Substitutions in a minibinder designed against a DUF2750 domain-containing protein

The target was a DUF2750 domain-containing protein from Bacilli, and its sequence may represent a single domain of that protein. The starting design, a helical minibinder of 89 residues, lay against a mostly helical site with hydrophobic patches bordered by charged side chains. All structures and binding outcomes described here were computed, and none was measured in a laboratory.

Target sequence: MEKIHRGNGFAIIEKDGEYKISWALGPYNEPVFYPISKRNMEKAIKSDQDAHEVMIYAETGQWPSGVEEEAEINKAFVQKSPELLLKVPENQELFTKSELDELLPLAKKASGIR

Starting binder sequence: SLTRAEEVLEELRRFLERKKREKGFEGDFEDASEEEREELGIELYFAMTPFERRRFIAMARRVLREAGESEDGLPEFMLSVLADVFRRQ

Binder helix 2 covered the patch around target Phe77 and Leu84, and helix 4 met the same region near target Ile73. Helix 3 ran across target His52 and Ile56 toward the loop containing Gln62. Each candidate was compared with the baseline, meaning the best design up to that point. Substituted residues always belong to the binder, and the partners they contact belong to the target.

Candidate 1. As a result of Arg18 to Asn, Arg55 to Glu and Arg61 to Tyr, predicted affinity fell sharply. On helix 3, Arg55 and Arg61 had formed salt bridges with target Glu59 and Glu69, while Arg18 on helix 1 had only grazed the target. None of the replacements made a lasting contact, the binder shifted, and its Phe51 left target His52 and Ile56. Removing two positive charges from an acidic surface, and adding a negative one, was a plausible cause.

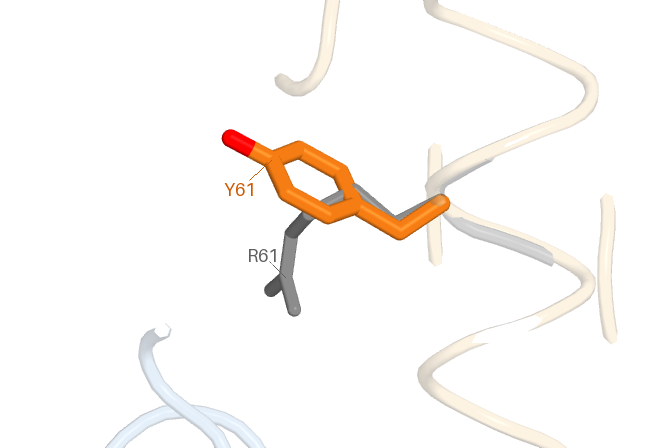
Arg61 to Tyr, with the old binder laid onto the new pose and no target residue near enough to draw; close-ups show old side chains in gray, new ones in orange and target residues in blue. In every panel, a dashed line is a polar contact in that particular model; a bond that most other predictions lack is treated as absent in the text.

Candidate 2. The modelled interaction of the variant with Arg54 to Met, Arg55 to Lys and Glu71 to Gln kept roughly the strength of the baseline. Lys55 preserved the salt bridge to target Glu59. Met54 gave up a bridge to Glu53 but stayed against Pro64 and reached Ile56, so hydrophobic contact may have offset the lost charge pair. Loop position 71 had no stable partner in either form. The baseline was retained.

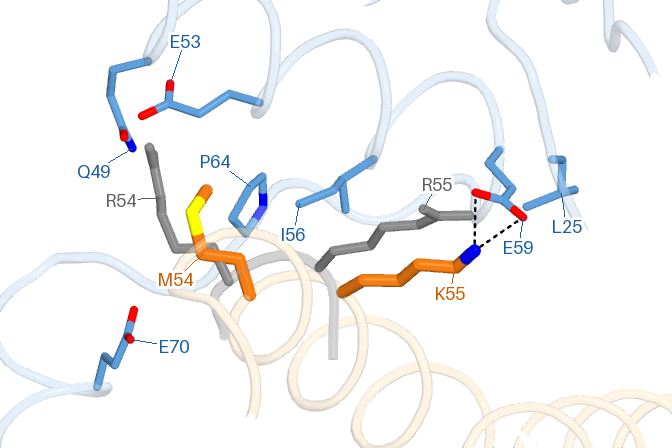
Arg54 to Met and Arg55 to Lys, with target residues including Glu53, Ile56, Glu59 and Pro64.

Candidate 3. The binder bearing Arg61 to Gln and Pro75 to Val was predicted to hold the target better than the baseline. Gln61 exchanged the salt bridge with target Glu69 for a hydrogen bond to Gln62. On helix 4, Pro75 had only brushed Ile73 and Phe77, whereas Val75 nestled against both and against Ala76. Fuller coverage of this hydrophobic patch could explain the gain, although the substitutions were not separated. Both were carried forward in the new baseline.

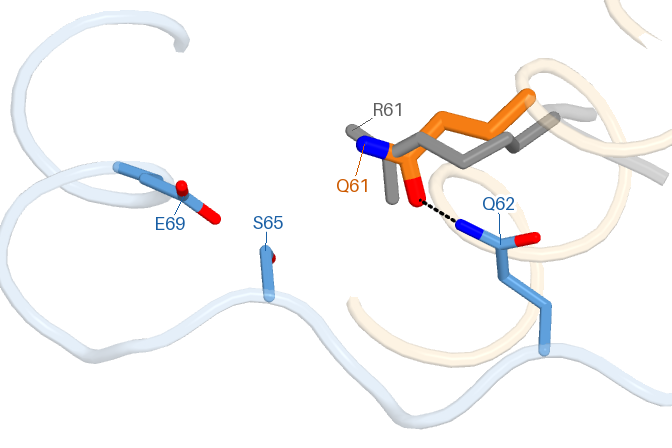
Arg61 to Gln, with target Gln62, Ser65 and Glu69.

Candidate 4. The variant with Phe51 to Val and Val75 to Pro showed poorer predicted binding. The ring of Phe51, on helix 3, had spanned target His52, Met55 and Ile56, but the smaller valine reached only Gln49. The restored proline kept Ile73 and lost Ala76 and Phe77. Two hydrophobic contact areas thus shrank together, and either could have accounted for the decline.

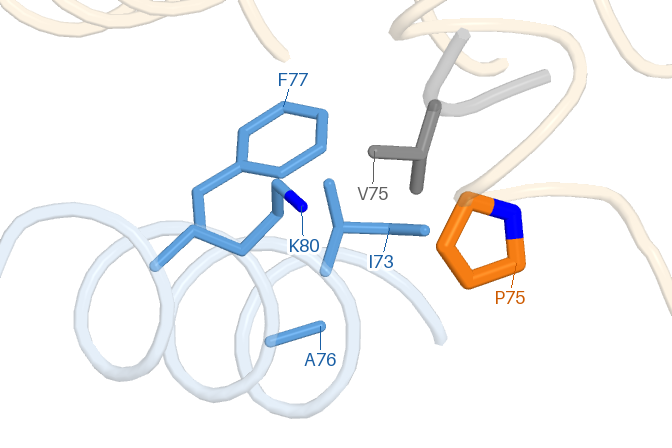
Val75 to Pro, with target Ile73, Ala76, Phe77 and Lys80.

Candidate 5. Introduced into the baseline, Glu22 to Phe and Phe51 to Leu produced essentially no net change in predicted binding. Position 22, on helix 1, stayed clear of the target. Leu51 lost target Met55 but still lay against His52 and Ile56, suggesting that an aromatic ring was dispensable if the side chain reached both. Neither substitution was kept.

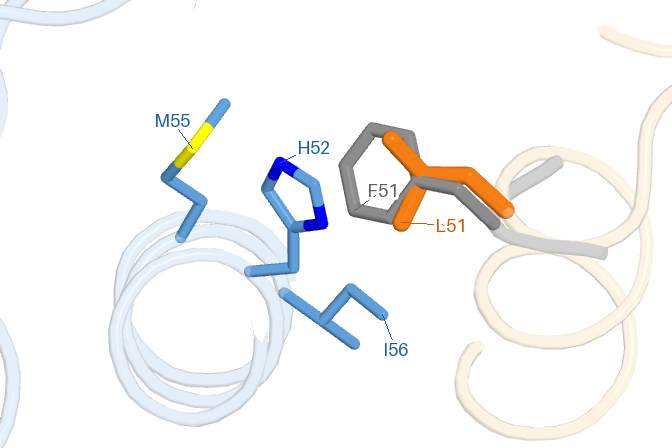
Phe51 to Leu, with target His52, Met55 and Ile56.

Candidate 6. With Arg54 to Tyr, Ala58 to Ser and Leu74 to Ile, predicted affinity decreased. Tyr54 settled against target His52 and Ile56, abandoning Glu53 and Pro64. Ser58 lost the contact that alanine had made with Gln62, and position 74 lost a marginal one with Ile73. Binder Arg62 also lost its hydrogen bond to the backbone of target Thr60. Since methionine had been tolerated without the Glu53 bridge, loosening along the Thr60 to Pro64 stretch seemed the likelier explanation.

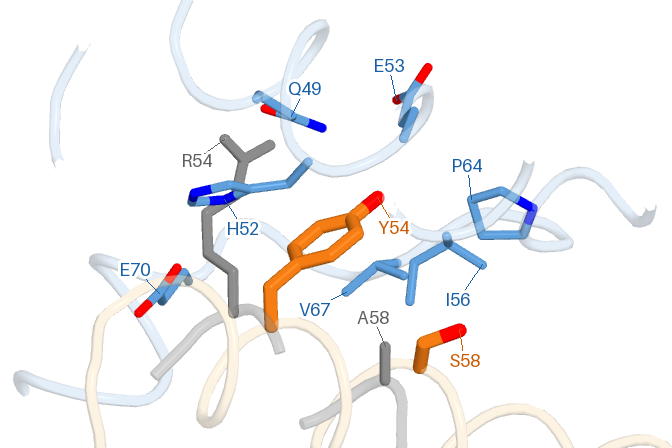
Arg54 to Tyr and Ala58 to Ser, with target residues including His52, Glu53, Ile56 and Pro64.

Candidate 7. The interaction made by the variant with Ile42 to Val and Arg62 to Glu lost much of the baseline's predicted strength. Val42, on helix 2, kept the isoleucine's contacts with target Phe77, Ser81 and Leu84. On helix 3, Arg62 had rested on Thr60 and bonded to its backbone, but Glu62 scarcely reached it, and binder Ala58 and Gln61 drew back from target Gln62. Glutamate cannot donate a hydrogen bond to a backbone carbonyl, which made the charge reversal the stronger suspect.

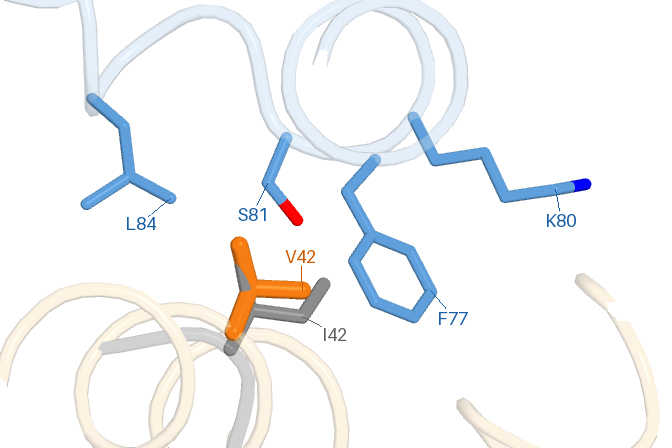
Ile42 to Val, with target Phe77, Lys80, Ser81 and Leu84.

Candidate 8. The binder bearing Arg18 to Thr, Ile42 to Phe and Phe51 to Thr was expected to bind less well than the baseline. Thr18 lost faint contacts with target Leu25 and Gly26. Phe42 met the same partners as isoleucine, although nearby binder Phe46 lost target Val78. Thr51 retained only His52, leaving Met55 and Ile56. This resembled the loss seen with valine at position 51, though crowding by Phe42 may also have contributed.

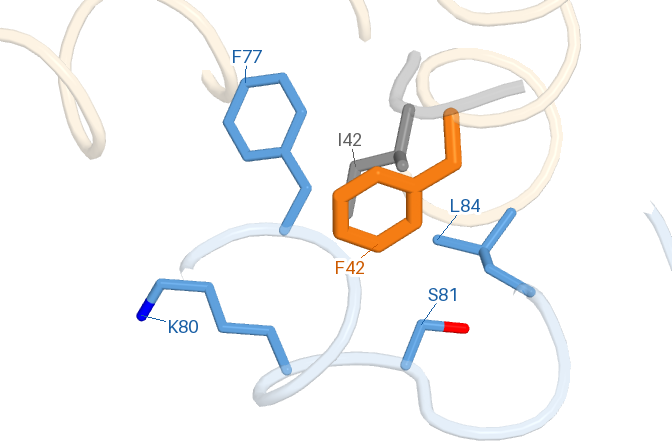
Ile42 to Phe, with target Phe77, Lys80, Ser81 and Leu84.

Candidate 9. The variant with Glu43 to Gly, Tyr45 to Arg and Gln61 to Glu showed far poorer predicted binding. It could not be placed reliably on the target, so its contacts were unknown. In the baseline, Glu43 had paired with target Lys87, Tyr45 had covered Phe77 and hydrogen-bonded to Asn74, and Gln61 had bonded to Gln62. Glycine can destabilize a helix, arginine lacks tyrosine's aromatic ring, and Glu61 could have been repelled by target Glu69. Any of these might have mattered.

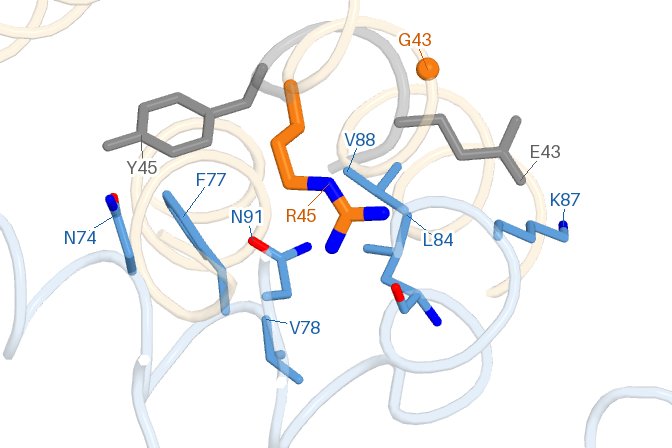
Tyr45 to Arg and Glu43 to Gly, with the variant laid onto the earlier design's pose and target residues including Asn74, Phe77, Leu84 and Lys87.

Candidate 10. In the baseline, Phe46 to Gln, Arg55 to His and Arg65 to Gln together produced a loss in predicted binding. Phe46, on helix 2, had filled the space among target Asn74, Phe77, Val78, Leu84 and Asn91. Gln46 hydrogen-bonded to both asparagines but left the hydrophobic residues, probably a poor exchange. His55 reduced the Glu59 salt bridge to a hydrogen bond, while Gln65 preserved the bond to target Gln62.

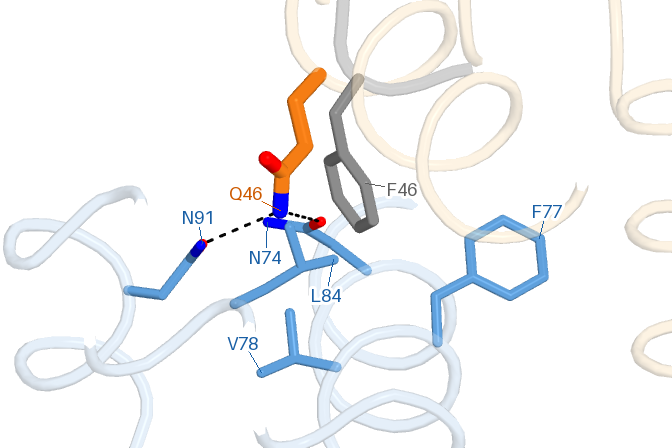
Phe46 to Gln, with target Asn74, Phe77, Val78, Leu84 and Asn91.

Candidate 11. As a result of Phe51 to Ile and Val75 to Thr, computed affinity declined. Ile51 touched only target His52. Like valine and threonine, and unlike leucine, it branches next to the backbone and failed to reach Ile56, suggesting that shape mattered as well as hydrophobicity. Thr75, which has a hydroxyl in place of one valine methyl group, kept Phe77 but lost Ile73 and Ala76.

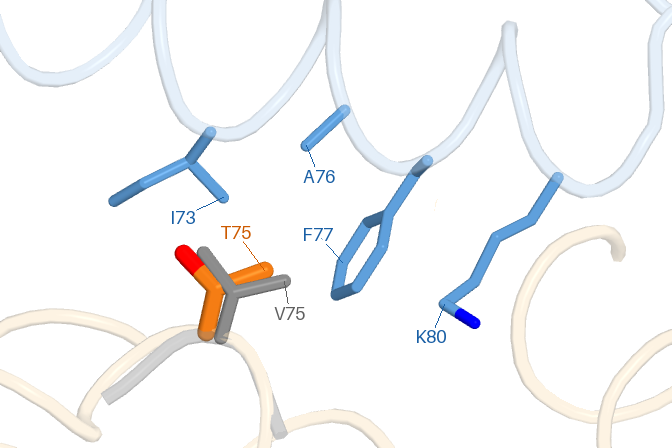
Val75 to Thr, with target Ile73, Ala76, Phe77 and Lys80.

Candidate 12. The modelled interaction of the variant with Glu11 to Lys, Lys19 to Gln and Glu39 to Arg gained strength over the baseline. On helix 1, previously unengaged position 11 now lay against target Leu25 and hydrogen-bonded to Tyr34, while position 19 remained free. Binder Arg14 also met Leu25, and Arg18 bonded to Asn29 and the Gly26 backbone. On helix 2, Arg39 made little contact but removed a negative charge beside target Glu83. The wider interface and the relieved repulsion may both have helped, despite some lost helix 3 contacts. All three substitutions entered the baseline.

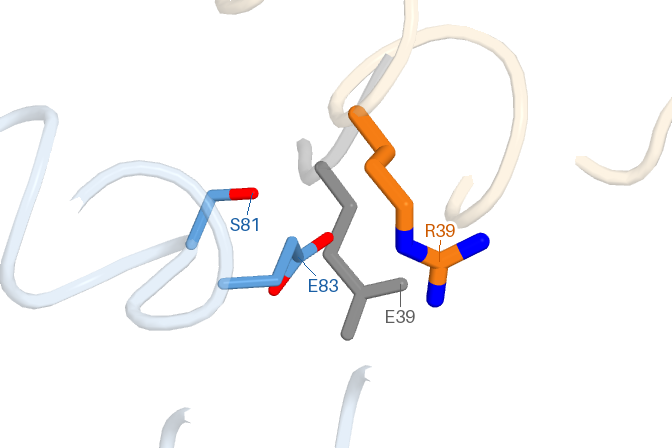
Glu39 to Arg, with target Ser81 and Glu83.

Candidate 13. The binder bearing Arg39 to Asp and Tyr45 to His was predicted to bind far more weakly than the baseline. Asp39 only skimmed target Ser81 but returned an acid to the neighborhood of Glu83. His45 kept the hydrogen bond to Asn74 and the contact with Phe77, though it no longer lay closely against Asn74. These modest contact changes did not explain the size of the loss.

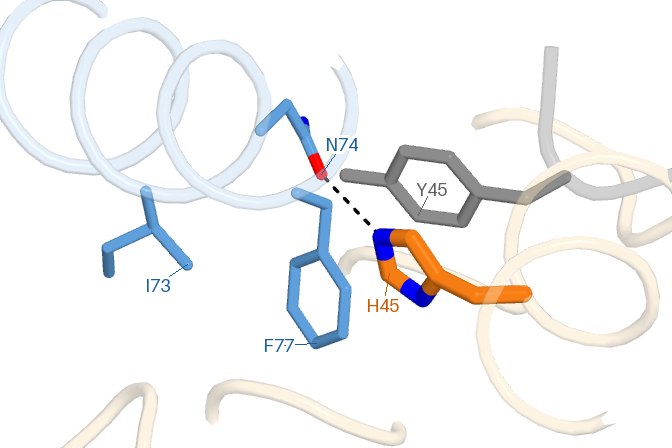
Tyr45 to His, with target Ile73, Asn74 and Phe77.

Candidate 14. The variant with Arg21 to Asn and Arg39 to Lys showed essentially unchanged predicted binding. Arg21, on helix 1, had rested on target Pro27 and bonded to its backbone, which the shorter asparagine hardly reached. Lys39 formed a salt bridge with Glu83 that arginine had not. The changes may have cancelled, or both may have been minor. The baseline stood.

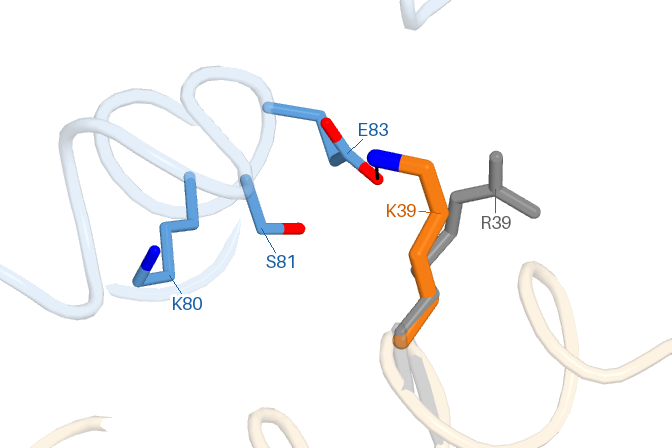
Arg39 to Lys, with target Lys80, Ser81 and Glu83.

Candidate 15. Introduced into the baseline, Phe15 to Leu and Glu43 to Asp left predicted binding about level and were not kept. Asp43 maintained the salt bridge with target Lys87 without sitting close to Glu83. Leu15 lost a slight contact with Leu25, as binder Lys11 and Arg14 also came away from that residue. Binder Arg54 regained target Glu53 and Pro64, so helix 3 may have compensated for helix 1.

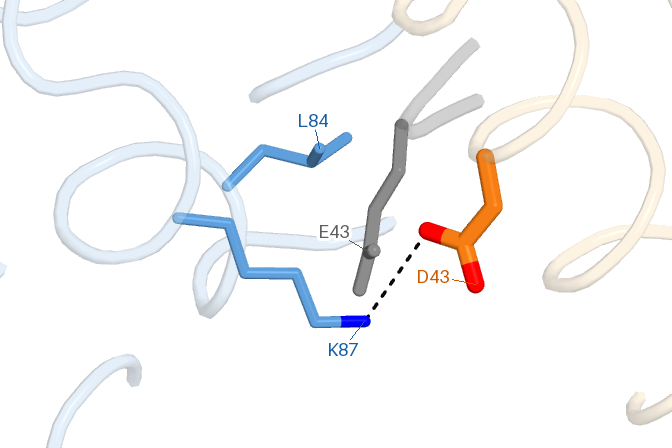
Glu43 to Asp, with target Leu84 and Lys87.

Candidate 16. With Phe15 to Leu and Arg39 to Gln, predicted affinity held about steady. Neutral Gln39 hydrogen-bonded to target Ser81 and Glu83, both of which arginine had only grazed, suggesting that a positive charge was unnecessary there. Leu15 again accompanied the withdrawal of binder Lys11 and Arg14 from target Leu25, at no net cost. The baseline was retained.

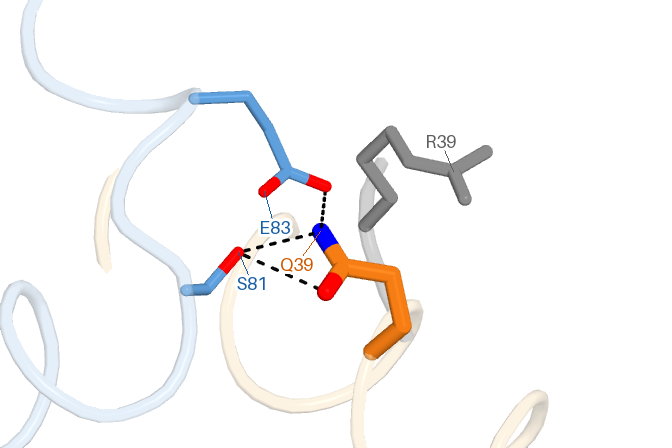
Arg39 to Gln, with target Ser81 and Glu83.

Candidate 17. The modelled interaction of the variant with Phe46 to Tyr and Arg55 to Asn lost strength against the baseline. Tyr46 kept most of the phenylalanine's partners but lost target Val78, perhaps because its hydroxyl fitted the pocket poorly. Asn55 lost Trp23 and, like histidine earlier, made a hydrogen bond to Glu59 in place of the salt bridge. Positions 46 and 55 had again changed together, so their effects could not be separated.

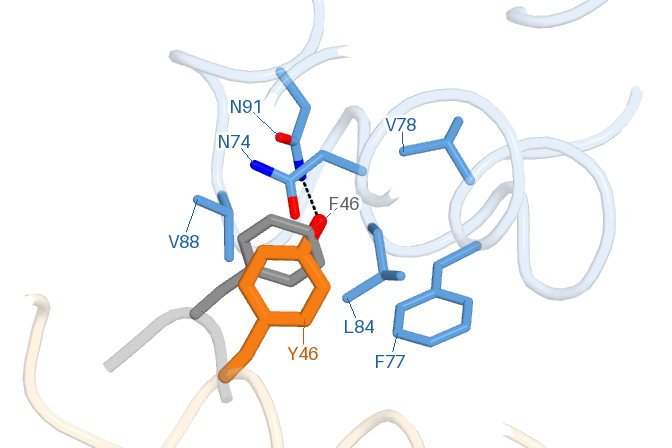
Phe46 to Tyr, with target residues including Phe77, Val78, Leu84 and Asn91.

Candidate 18. The binder bearing Lys20 to Ile and Arg53 to Gln was predicted to bind better than the baseline. Position 20, on helix 1, had no stable partner before or after, and position 53, on helix 3, remained at the fringe of target Asn74. The only other change was that binder Ile57 left target Glu70, so the contacts did not explain the gain. Both substitutions were carried forward.

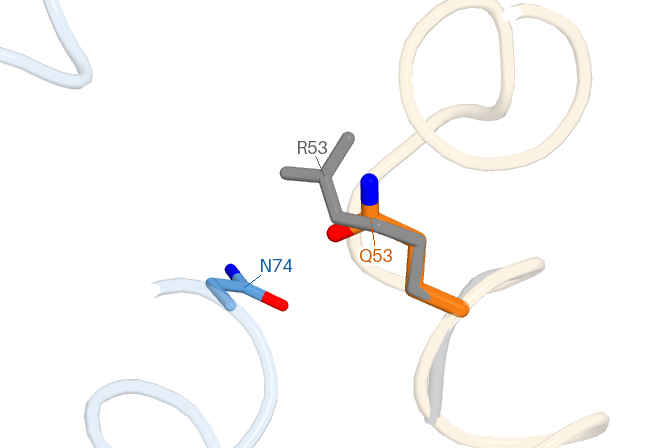
Arg53 to Gln, with target Asn74.

Candidate 19. The variant with Arg55 to Leu and Leu82 to Lys showed about the same predicted binding and was not adopted. Leu55 lost target Trp23 and the salt bridge but lay against Ile56 and Glu59, while binder Lys11 took up the charge pairing with Glu59. The bridge from position 55 therefore appeared replaceable, at least with another positive residue nearby. Position 82, on helix 4, stayed marginal to target Phe77.

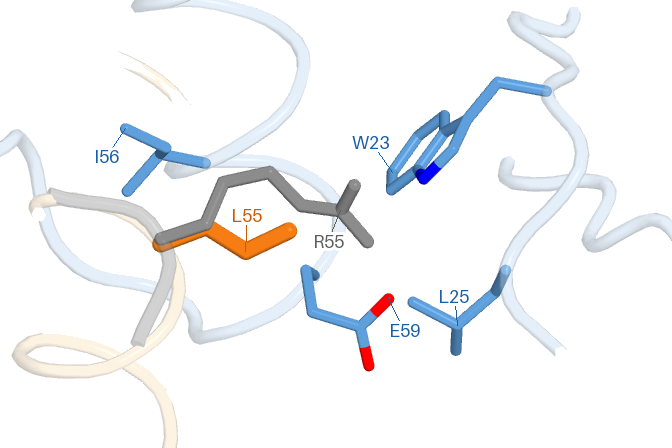
Arg55 to Leu, with target Trp23, Leu25, Ile56 and Glu59.

Candidate 18 was the best design overall, with a confidently modelled interface and far better predicted binding than the starting binder. It carried Glu11 to Lys, Lys19 to Gln, Lys20 to Ile, Glu39 to Arg, Arg53 to Gln, Arg61 to Gln and Pro75 to Val.

Final binder sequence: SLTRAEEVLEKLRRFLERQIREKGFEGDFEDASEEERERLGIELYFAMTPFEQRRFIAMAQRVLREAGESEDGLVEFMLSVLADVFRRQ

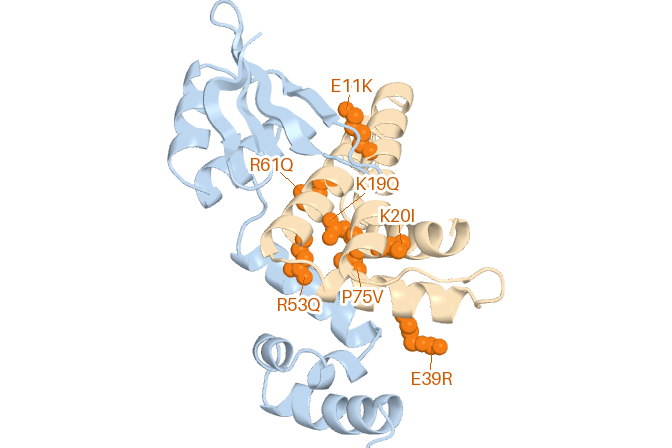
The whole final complex, with the target in pale blue, the binder in pale orange and side chains that differ from the start as orange spheres.

With the caution that no substitution was tested alone, the predictions favored thorough hydrophobic coverage around target Phe77. Binder Ile42, Tyr45 and Phe46 supplied it from helix 2, and Val75, Met78 and Leu79 from helix 4. At binder position 51, they favored phenylalanine or leucine, which reached both target His52 and Ile56. Candidates with valine, isoleucine or threonine there fared worse, as did those that replaced Ile42, Tyr45, Phe46 or Val75.

Around these patches, the predictions favored hydrogen-bond donors and positive charge. Binder Arg62 bonded to the backbone of target Thr60, Gln61 engaged target Gln62 and Glu69, and Lys11, Arg14, Arg18 and Arg21 extended the interface over the region around the target's Leu25 loop. Position 55 accepted arginine, lysine or leucine, and position 39 accepted arginine, lysine or glutamine. Either acid served at position 43, opposite target Lys87. The clearest feature to avoid was an acid at binder position 39, 55, 61 or 62, since every candidate that introduced one was predicted to bind far more weakly.